The target is a Streptococcus NAD(P)-binding domain-containing protein, or possibly one domain of it.

Target sequence: MKIKRLIFISSVGSLNEVTQPFSRIALAAFKKLNPGYIEMHQRLVKVIESSDFDYTIIRPGSLINADKIAYSITHRDEPFKGLFVSRKSVADFVVNIIKSPNSYIQENIGLAE

Starting antibody Fv, with heavy (HC) and light (LC) chains each numbered sequentially: VH: EVQLQESGAELMKPGASVKISCKATGYIDDASIIEWIKQRPGHSLEWIGEIFPVEDEIYYNEKVKGKVTFTADASSNTAYMQLSSLTSEDSAVYYCARLTLDETYWGQGTTLTVSS VL: DIELTQSPATLSVTPGDSVSLSCRASQSVLAFLHWYQQKSHESPRLLIKYASSRLSGIPSRFSGSGSGTDFTLSINSVETEDFGVYFCQQDLDHPYTFGGGTKLDIK

The predicted pose of the binder on its target:
């Protein structure tokens, strides 16, 4: 079976893209509590980006339960923009891709505010 | 209470090397970043770079690449900055700052004077 | 490098005056702009983080605003303890950079 369209939810830090000091400290604390998690996403991102899939990789910041839908988009080669993102915001972004399936093809997108 | 203590004032000759220390007293989370900042008299603050020991990350301002080396000793809660090949341009006050999730702490500054 | 330009270079005021200090970035830093106070012969002190978030223990007469490229530090009713130099700093991207400073002097 060939998969042509792939939407993959990864994590902030999977591209070594975190440059802001608070975010880097928070990511380090997260890694201490969750050994291997970021490393796993780094490996998965490399595999997906080496494929011929019509992929979209989403790198959410720290997930929160909030009703607000708000986020900034960070492109692959940019410093990660923001700290937190609501689960509803990530879901909204995914729904928008489903409604417009040719959007963000072979892109790796950070989401946070 | 956390306090950062830097090593004392230094008077150096051109061409020498110096190592400035920054010791934390009290508890600091091991996930802290040490920033190094230069300030010449009457001038603004200039970021020299940083070391994040738990991530094995070191970043230098490109302007000081090859001049500075950062190290850290976790057992003594001490960070170090070594400056080599000193010139009069290196005469300044050097600050260390420690960044944690909750707080930012500053050392008192180390005055370096380089004179012929 | 992201350049931060502060204006004016010096403000001479009488205690009780209200003032605004400007910081402009050469490109957008979003909200990753911080304000420091440095008094003579002292280390810098963080006043405002992320453009507008005042740190605990900082008097309410200090406020920050702005995003992107234009930022303002406001001091309502300056007190004698407020004289010194104020720096803005960005930490969106390496190298982190500081503005040239605004000196707040007694008139």

All structures and binding outcomes here are computed predictions, not measurements.

Problem. With HC Val54→Asn, is predicted binding tightened or loosened?

Solution. Seemingly neither, so the starting design remains the parent sequence. In CDR-H2, valine only grazes the target's Ala28, and the polar asparagine makes no lasting contact. There is probably little here to lose.

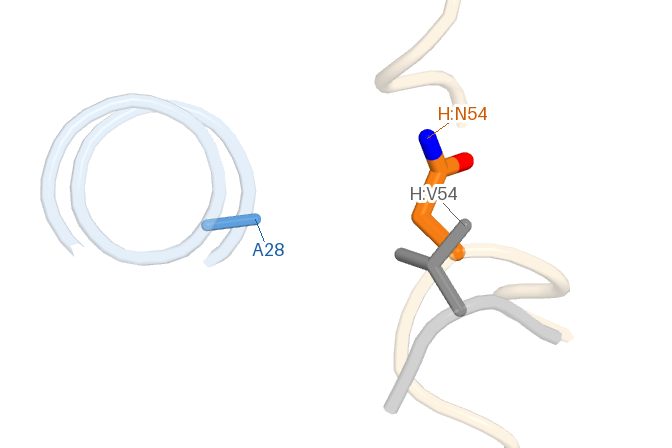
HC Val54→Asn beside the target's Ala28, with the old side chain gray, the new one orange and target residues blue. These views use one predicted model apiece and draw its polar contacts as dashes; the description keeps to bonds found in a majority of the models.

Problem. Compare the parent sequence with a mutant carrying HC Ile33→Leu, HC Leu99→Ile and LC Asp91→Gln: which is predicted to bind more tightly?

Solution. The parent sequence, which stays. HC Leu33 keeps the target's Pro21 and Ile25 but loses Arg24, while HC residue 99 moves from Pro21 to Phe22 and Ile25. LC residue 91 still meets Pro21. LC Lys49 and Tyr50 gain the target's Phe22, but HC Leu101 loses it, LC Asp93 leaves Pro79, and LC Leu92 loses its backbone hydrogen bond to Thr19. Altered branching may disturb a close fit, though no single edit can be blamed.

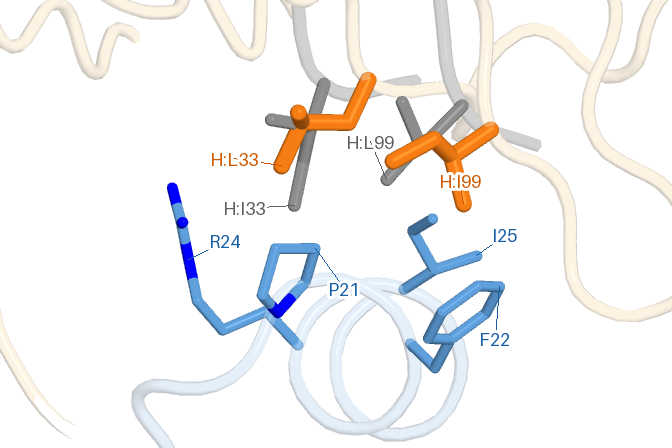
HC Ile33→Leu and HC Leu99→Ile with the target's Pro21, Phe22, Arg24 and Ile25.

Problem. What is the predicted verdict on HC Tyr59→Phe?

Solution. Neutral, and the edit is not kept. Either CDR-H2 ring lies against the target's Arg24, suggesting that the ring supplies the contact and the hydroxyl is dispensable.

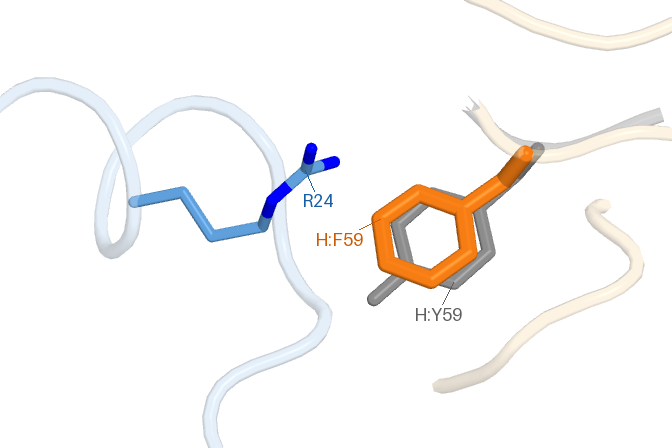
HC Tyr59→Phe beside the target's Arg24.

Problem. Say whether HC Ser32→Asn with LC Leu30→Ser is expected to hurt or help binding.

Solution. It helps in the prediction, and both edits enter the parent sequence. HC residue 32 has no lasting target contact in either form, and in CDR-L1 serine gives up leucine's contact with the target's Lys81. These contacts do not explain the gain. A smaller side chain may let the loop settle closer, since LC Phe32 now reaches the target's Lys81 and Gly82 as well as Gln20, but neither edit is tested alone.

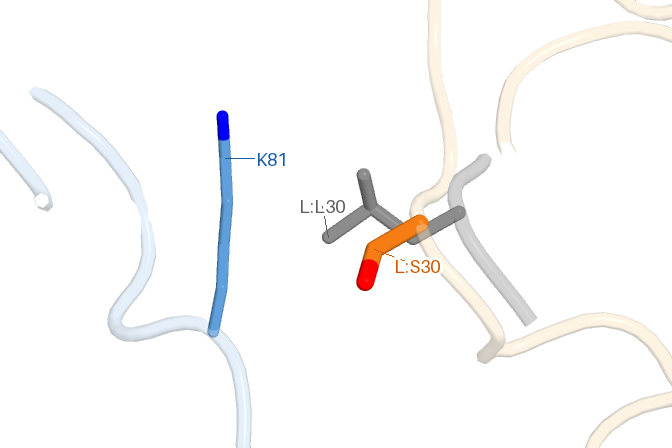
LC Leu30→Ser near the target's Lys81.

Problem. With HC Phe52→Val and HC Thr100→Pro, is predicted binding tightened or loosened?

Solution. Greatly loosened, by the look of it, and both edits are dropped. The mutant cannot be placed reliably on the target, so its contacts are unknown. In the parent sequence, HC Phe52 covers the target's helical residues Arg24, Ile25 and Ala28, a span valine is probably too small to fill. HC Thr100 only brushes Phe22 and Ile25, but proline could distort CDR-H3. Either edit may be responsible.

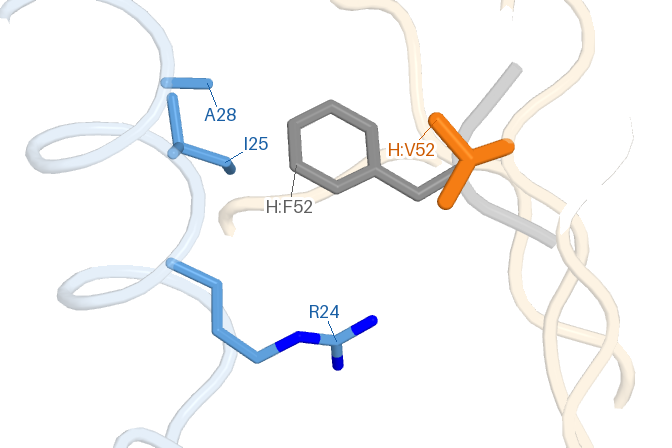
HC Phe52→Val, laid onto the parent's pose, with the target's Arg24, Ile25 and Ala28.

Problem. Compare the parent sequence with a mutant carrying HC Ile33→Trp, LC Phe32→Gln and LC His94→Glu: which is predicted to bind more tightly?

Solution. The parent sequence, by far, so it stays. The mutant has no trustworthy modelled arrangement. HC Ile33 nestles among the target's Pro21, Arg24 and Ile25, where tryptophan may not fit. Glutamine removes the LC Phe32 ring from the target's Gln20, Lys81 and Gly82, and glutamate adds charge where LC His94 skims Thr19 and Arg24. Their effects cannot be separated.

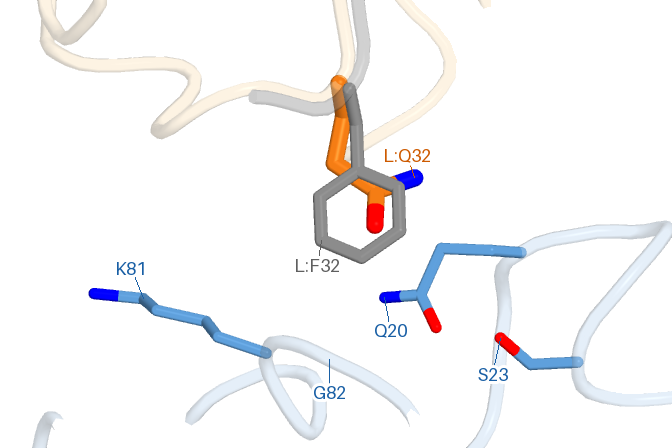
LC Phe32→Gln, laid onto the parent's pose, with the target's Gln20, Lys81 and Gly82.

Problem. What is the predicted verdict on HC Glu35→Lys, HC Leu99→Gly and LC Tyr96→His together?

Solution. Severely detrimental, and none is kept. Again the bound position is too uncertain to read. All three original residues meet the target's Pro21: HC Glu35 lightly, HC Leu99 while also touching Phe22, and LC Tyr96 while hydrogen bonding to Arg24 and the Thr19 backbone. Reversing a charge, removing a nonpolar side chain and shortening a hydrogen-bonding one plausibly dismantle the pocket around that proline.

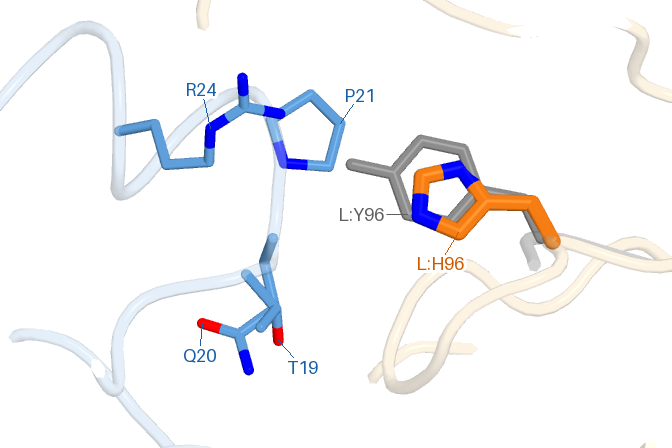
LC Tyr96→His, laid onto the parent's pose, with the target's Thr19, Pro21 and Arg24.

Problem. Say whether LC Asp93→Ala is expected to hurt or help binding.

Solution. Neither, and the parent sequence stands. Alanine preserves this CDR-L3 position's contact with the target's Pro79, so the charge seems unnecessary. LC Asp91 gains a hydrogen bond to the target's Gln20 as LC Leu92 loses its own, and LC Phe32 reaches Leu83. These shifts may cancel out.

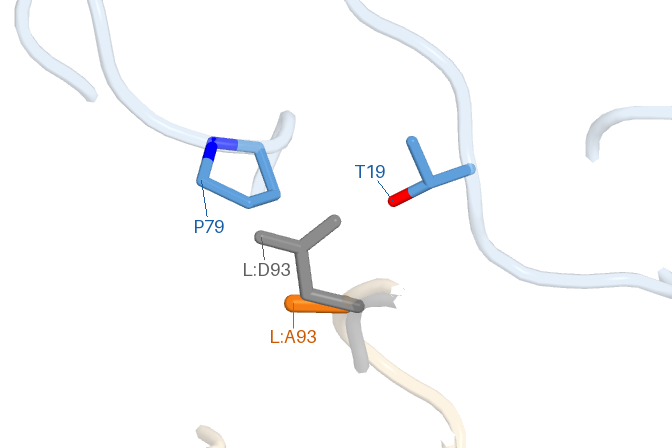
LC Asp93→Ala with the target's Thr19 and Pro79.

Problem. With HC Thr104→Val, LC Ala31→Ile and LC Ala51→Pro, is predicted binding tightened or loosened?

Solution. Tightened, by the look of it, and all three join the parent sequence. In CDR-H3, valine replaces threonine's hydroxyl with a methyl and turns a glancing contact with the target's Phe22 into a steady one. LC Ile31 reaches the target's Leu83, which alanine did not, while LC residue 51 stays out of contact. LC His34 and Lys49 also gain Phe22, and LC Tyr50 gains Leu83. Better burial of these hydrophobic target residues probably explains the gain, though credit belongs to the set.

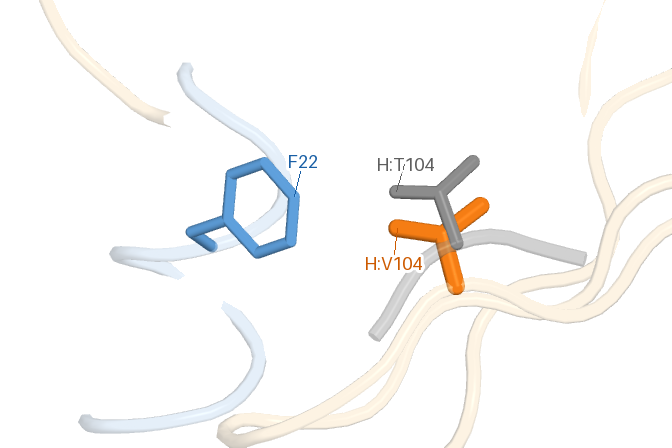
HC Thr104→Val beside the target's Phe22.

Problem. Compare the LC Leu92→Tyr mutant with the parent sequence: which is predicted to bind more tightly?

Solution. The parent sequence, so leucine stays. Its backbone hydrogen bonds to the target's Thr19 and Gln20. Tyrosine adds contact with Lys81 but keeps only the Gln20 bond. The bulky ring may displace the CDR-L3 backbone, a cost that a new salt bridge between HC Asp30 and the target's Lys32 apparently does not repay.

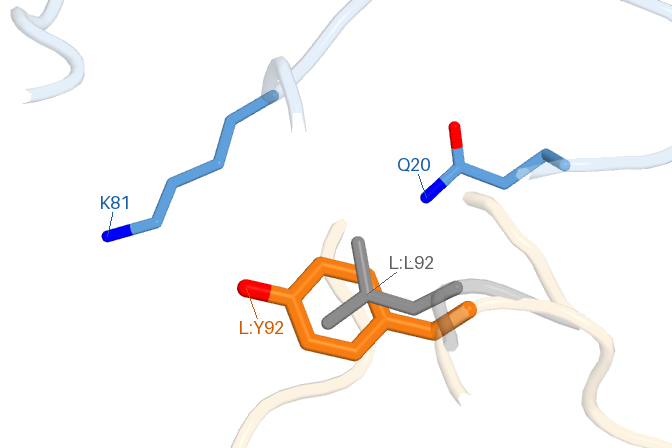
LC Leu92→Tyr with the target's Gln20 and Lys81.

Problem. What is the predicted verdict on HC Leu99→Tyr with LC Asp93→Leu?

Solution. Neutral, and neither is kept. HC Tyr99 meets the target's Pro21 and Phe22 as leucine does, and LC Leu93 still meets Pro79. HC Tyr59 loses the target's Arg24, and LC Leu92 loses its hydrogen bond to Gln20. The larger side chains appear tolerated but reach no new partners.

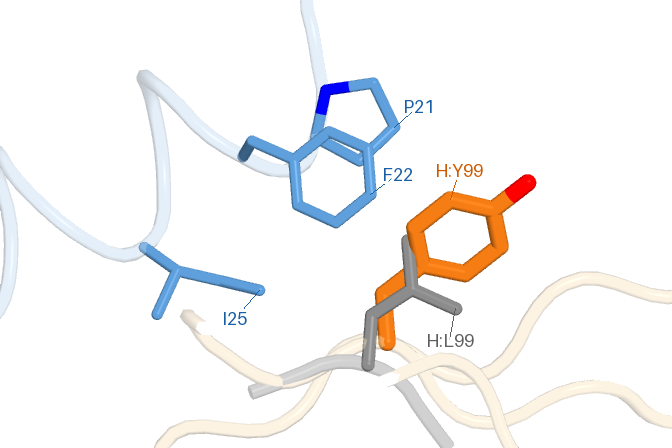
HC Leu99→Tyr with the target's Pro21, Phe22 and Ile25.

Problem. Say whether HC Ala31→Pro, HC Leu101→Phe and LC Leu92→Ile together are expected to hurt or help binding.

Solution. Neither, so the parent sequence is unchanged. HC Pro31 rests against the target's Ile25, Ala28 and Ala29, where alanine only grazes Ile25 and Ala28. HC Phe101 keeps Ala26 but loses Ile25, perhaps offsetting that gain. LC Ile92, unlike tyrosine, preserves the backbone bonds to both Thr19 and Gln20, suggesting that a leucine-sized side chain suits this position.

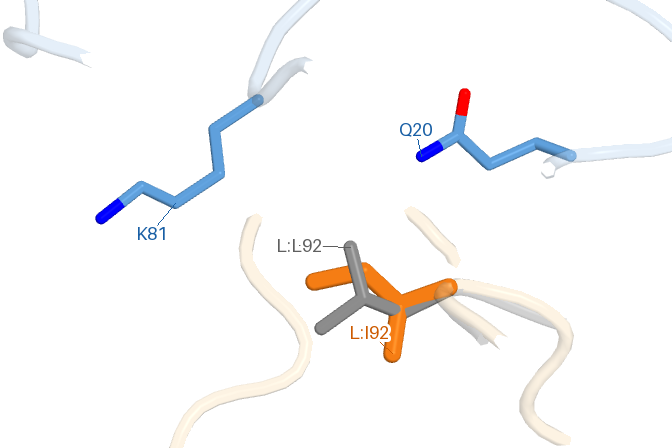
LC Leu92→Ile with the target's Gln20 and Lys81.

Problem. With HC Glu50→Tyr and LC Phe32→Ile, is predicted binding tightened or loosened?

Solution. Loosened, by the look of it, and both are dropped. HC Glu50 forms a salt bridge with the target's Arg24, which the uncharged tyrosine merely brushes. HC Ile33 and Tyr59 lose that arginine too. LC Phe32 spans the target's Gln20, Lys81, Gly82 and Leu83, whereas isoleucine retains only Gln20, and LC Leu92 loses its Gln20 bond. HC Asp30 gains a salt bridge to the target's Lys32 and LC Tyr50 reaches Phe22, evidently without compensating. The lost charge and the lost ring could each contribute.

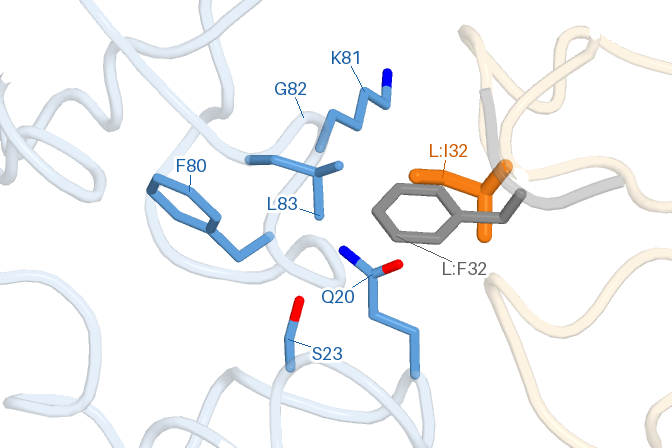
LC Phe32→Ile with the target's Gln20, Lys81, Gly82 and Leu83.

Problem. Compare the HC Ala31→Leu mutant with the parent sequence: which is predicted to bind more tightly?

Solution. The mutant, which becomes the parent sequence. In CDR-H1, alanine only skims the target's Ile25 and Ala28, while leucine sits firmly against Ala28 and Ala29. These small helix residues probably leave room for a longer nonpolar side chain. Proline also adds contact here, but its companion edits obscure its effect, whereas this gain belongs to leucine alone.

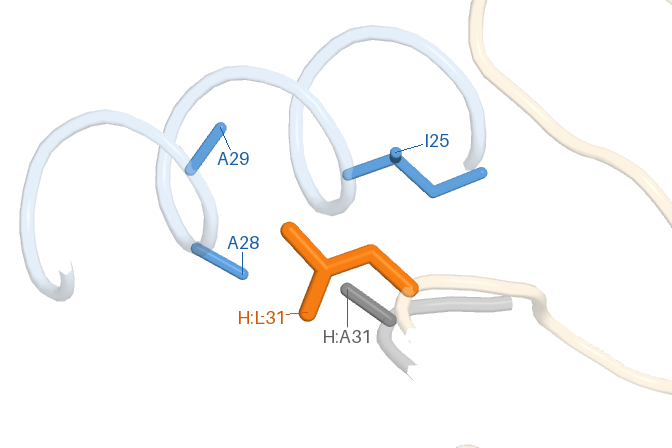
HC Ala31→Leu with the target's Ile25, Ala28 and Ala29.

Problem. What is the predicted verdict on LC Ser30→Met?

Solution. Detrimental, so serine stays. By now serine touches the target's Lys81. Methionine keeps that contact and extends to Glu113, but LC Phe32 loses Lys81 and LC Leu92 loses Pro79. A long side chain may push its neighbors off the target, consistent with the earlier gain when serine replaces leucine.

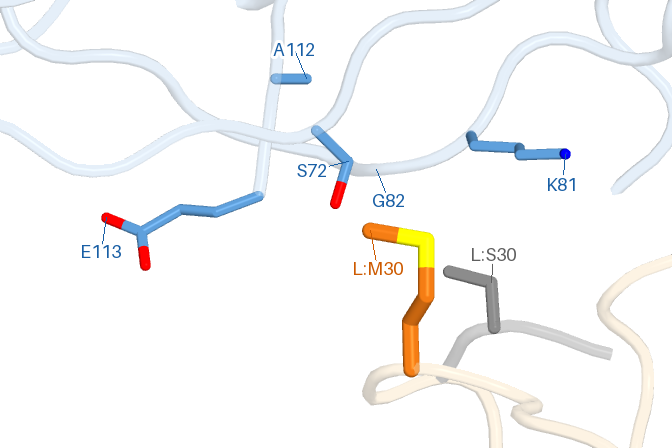
LC Ser30→Met with the target's Lys81, Gly82 and Glu113.

The best design carries HC Ala31→Leu, Ser32→Asn and Thr104→Val, with LC Leu30→Ser, Ala31→Ile and Ala51→Pro. It is predicted to bind far better than the start, through a confidently modelled interface.

Final sequence: VH: EVQLQESGAELMKPGASVKISCKATGYIDDLNIIEWIKQRPGHSLEWIGEIFPVEDEIYYNEKVKGKVTFTADASSNTAYMQLSSLTSEDSAVYYCARLTLDEVYWGQGTTLTVSS VL: DIELTQSPATLSVTPGDSVSLSCRASQSVSIFLHWYQQKSHESPRLLIKYPSSRLSGIPSRFSGSGSGTDFTLSINSVETEDFGVYFCQQDLDHPYTFGGGTKLDIK

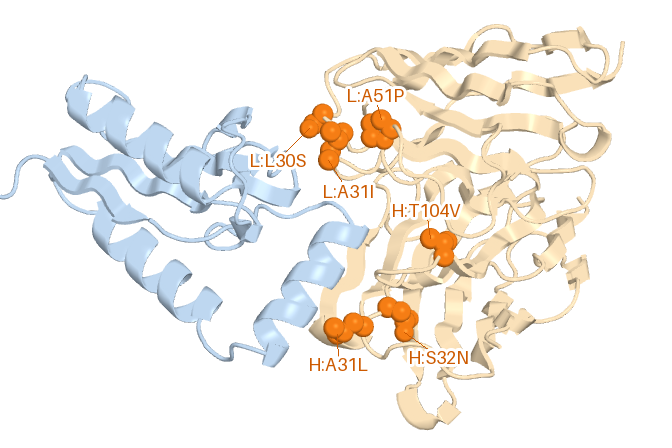
The final complex, with the target pale blue, the binder pale orange and side chains that differ from the start as orange spheres.

Against this target, the predictions favor a binder that covers the helical stretch from Pro21 to Lys31 and the neighboring Pro79 to Leu83 segment. The target's Arg24 is best met by acidic HC Glu50 and Glu57, a ring at HC 59 and a hydrogen bond from LC Tyr96, while its Lys31 pairs with HC Glu55. The helix's nonpolar face suits HC Leu31, Ile33, Phe52, Leu99, Leu101 and Val104. On the light chain, the predictions favor hydrophobic Ile31 against the target's Leu83, a broad ring at 32, a small residue at 30, and a medium aliphatic residue at 92 that leaves its backbone free to bond with the target's Thr19 and Gln20. HC 54 and LC 93 appear tolerant.

They disfavor methionine at LC 30 and tyrosine at LC 92, where added contacts come at the expense of existing ones. On the less specific evidence of combined edits, they also disfavor removing the acid at HC 50, losing the rings at HC 52 or LC 32, and large changes of size or charge made together around the target's Pro21.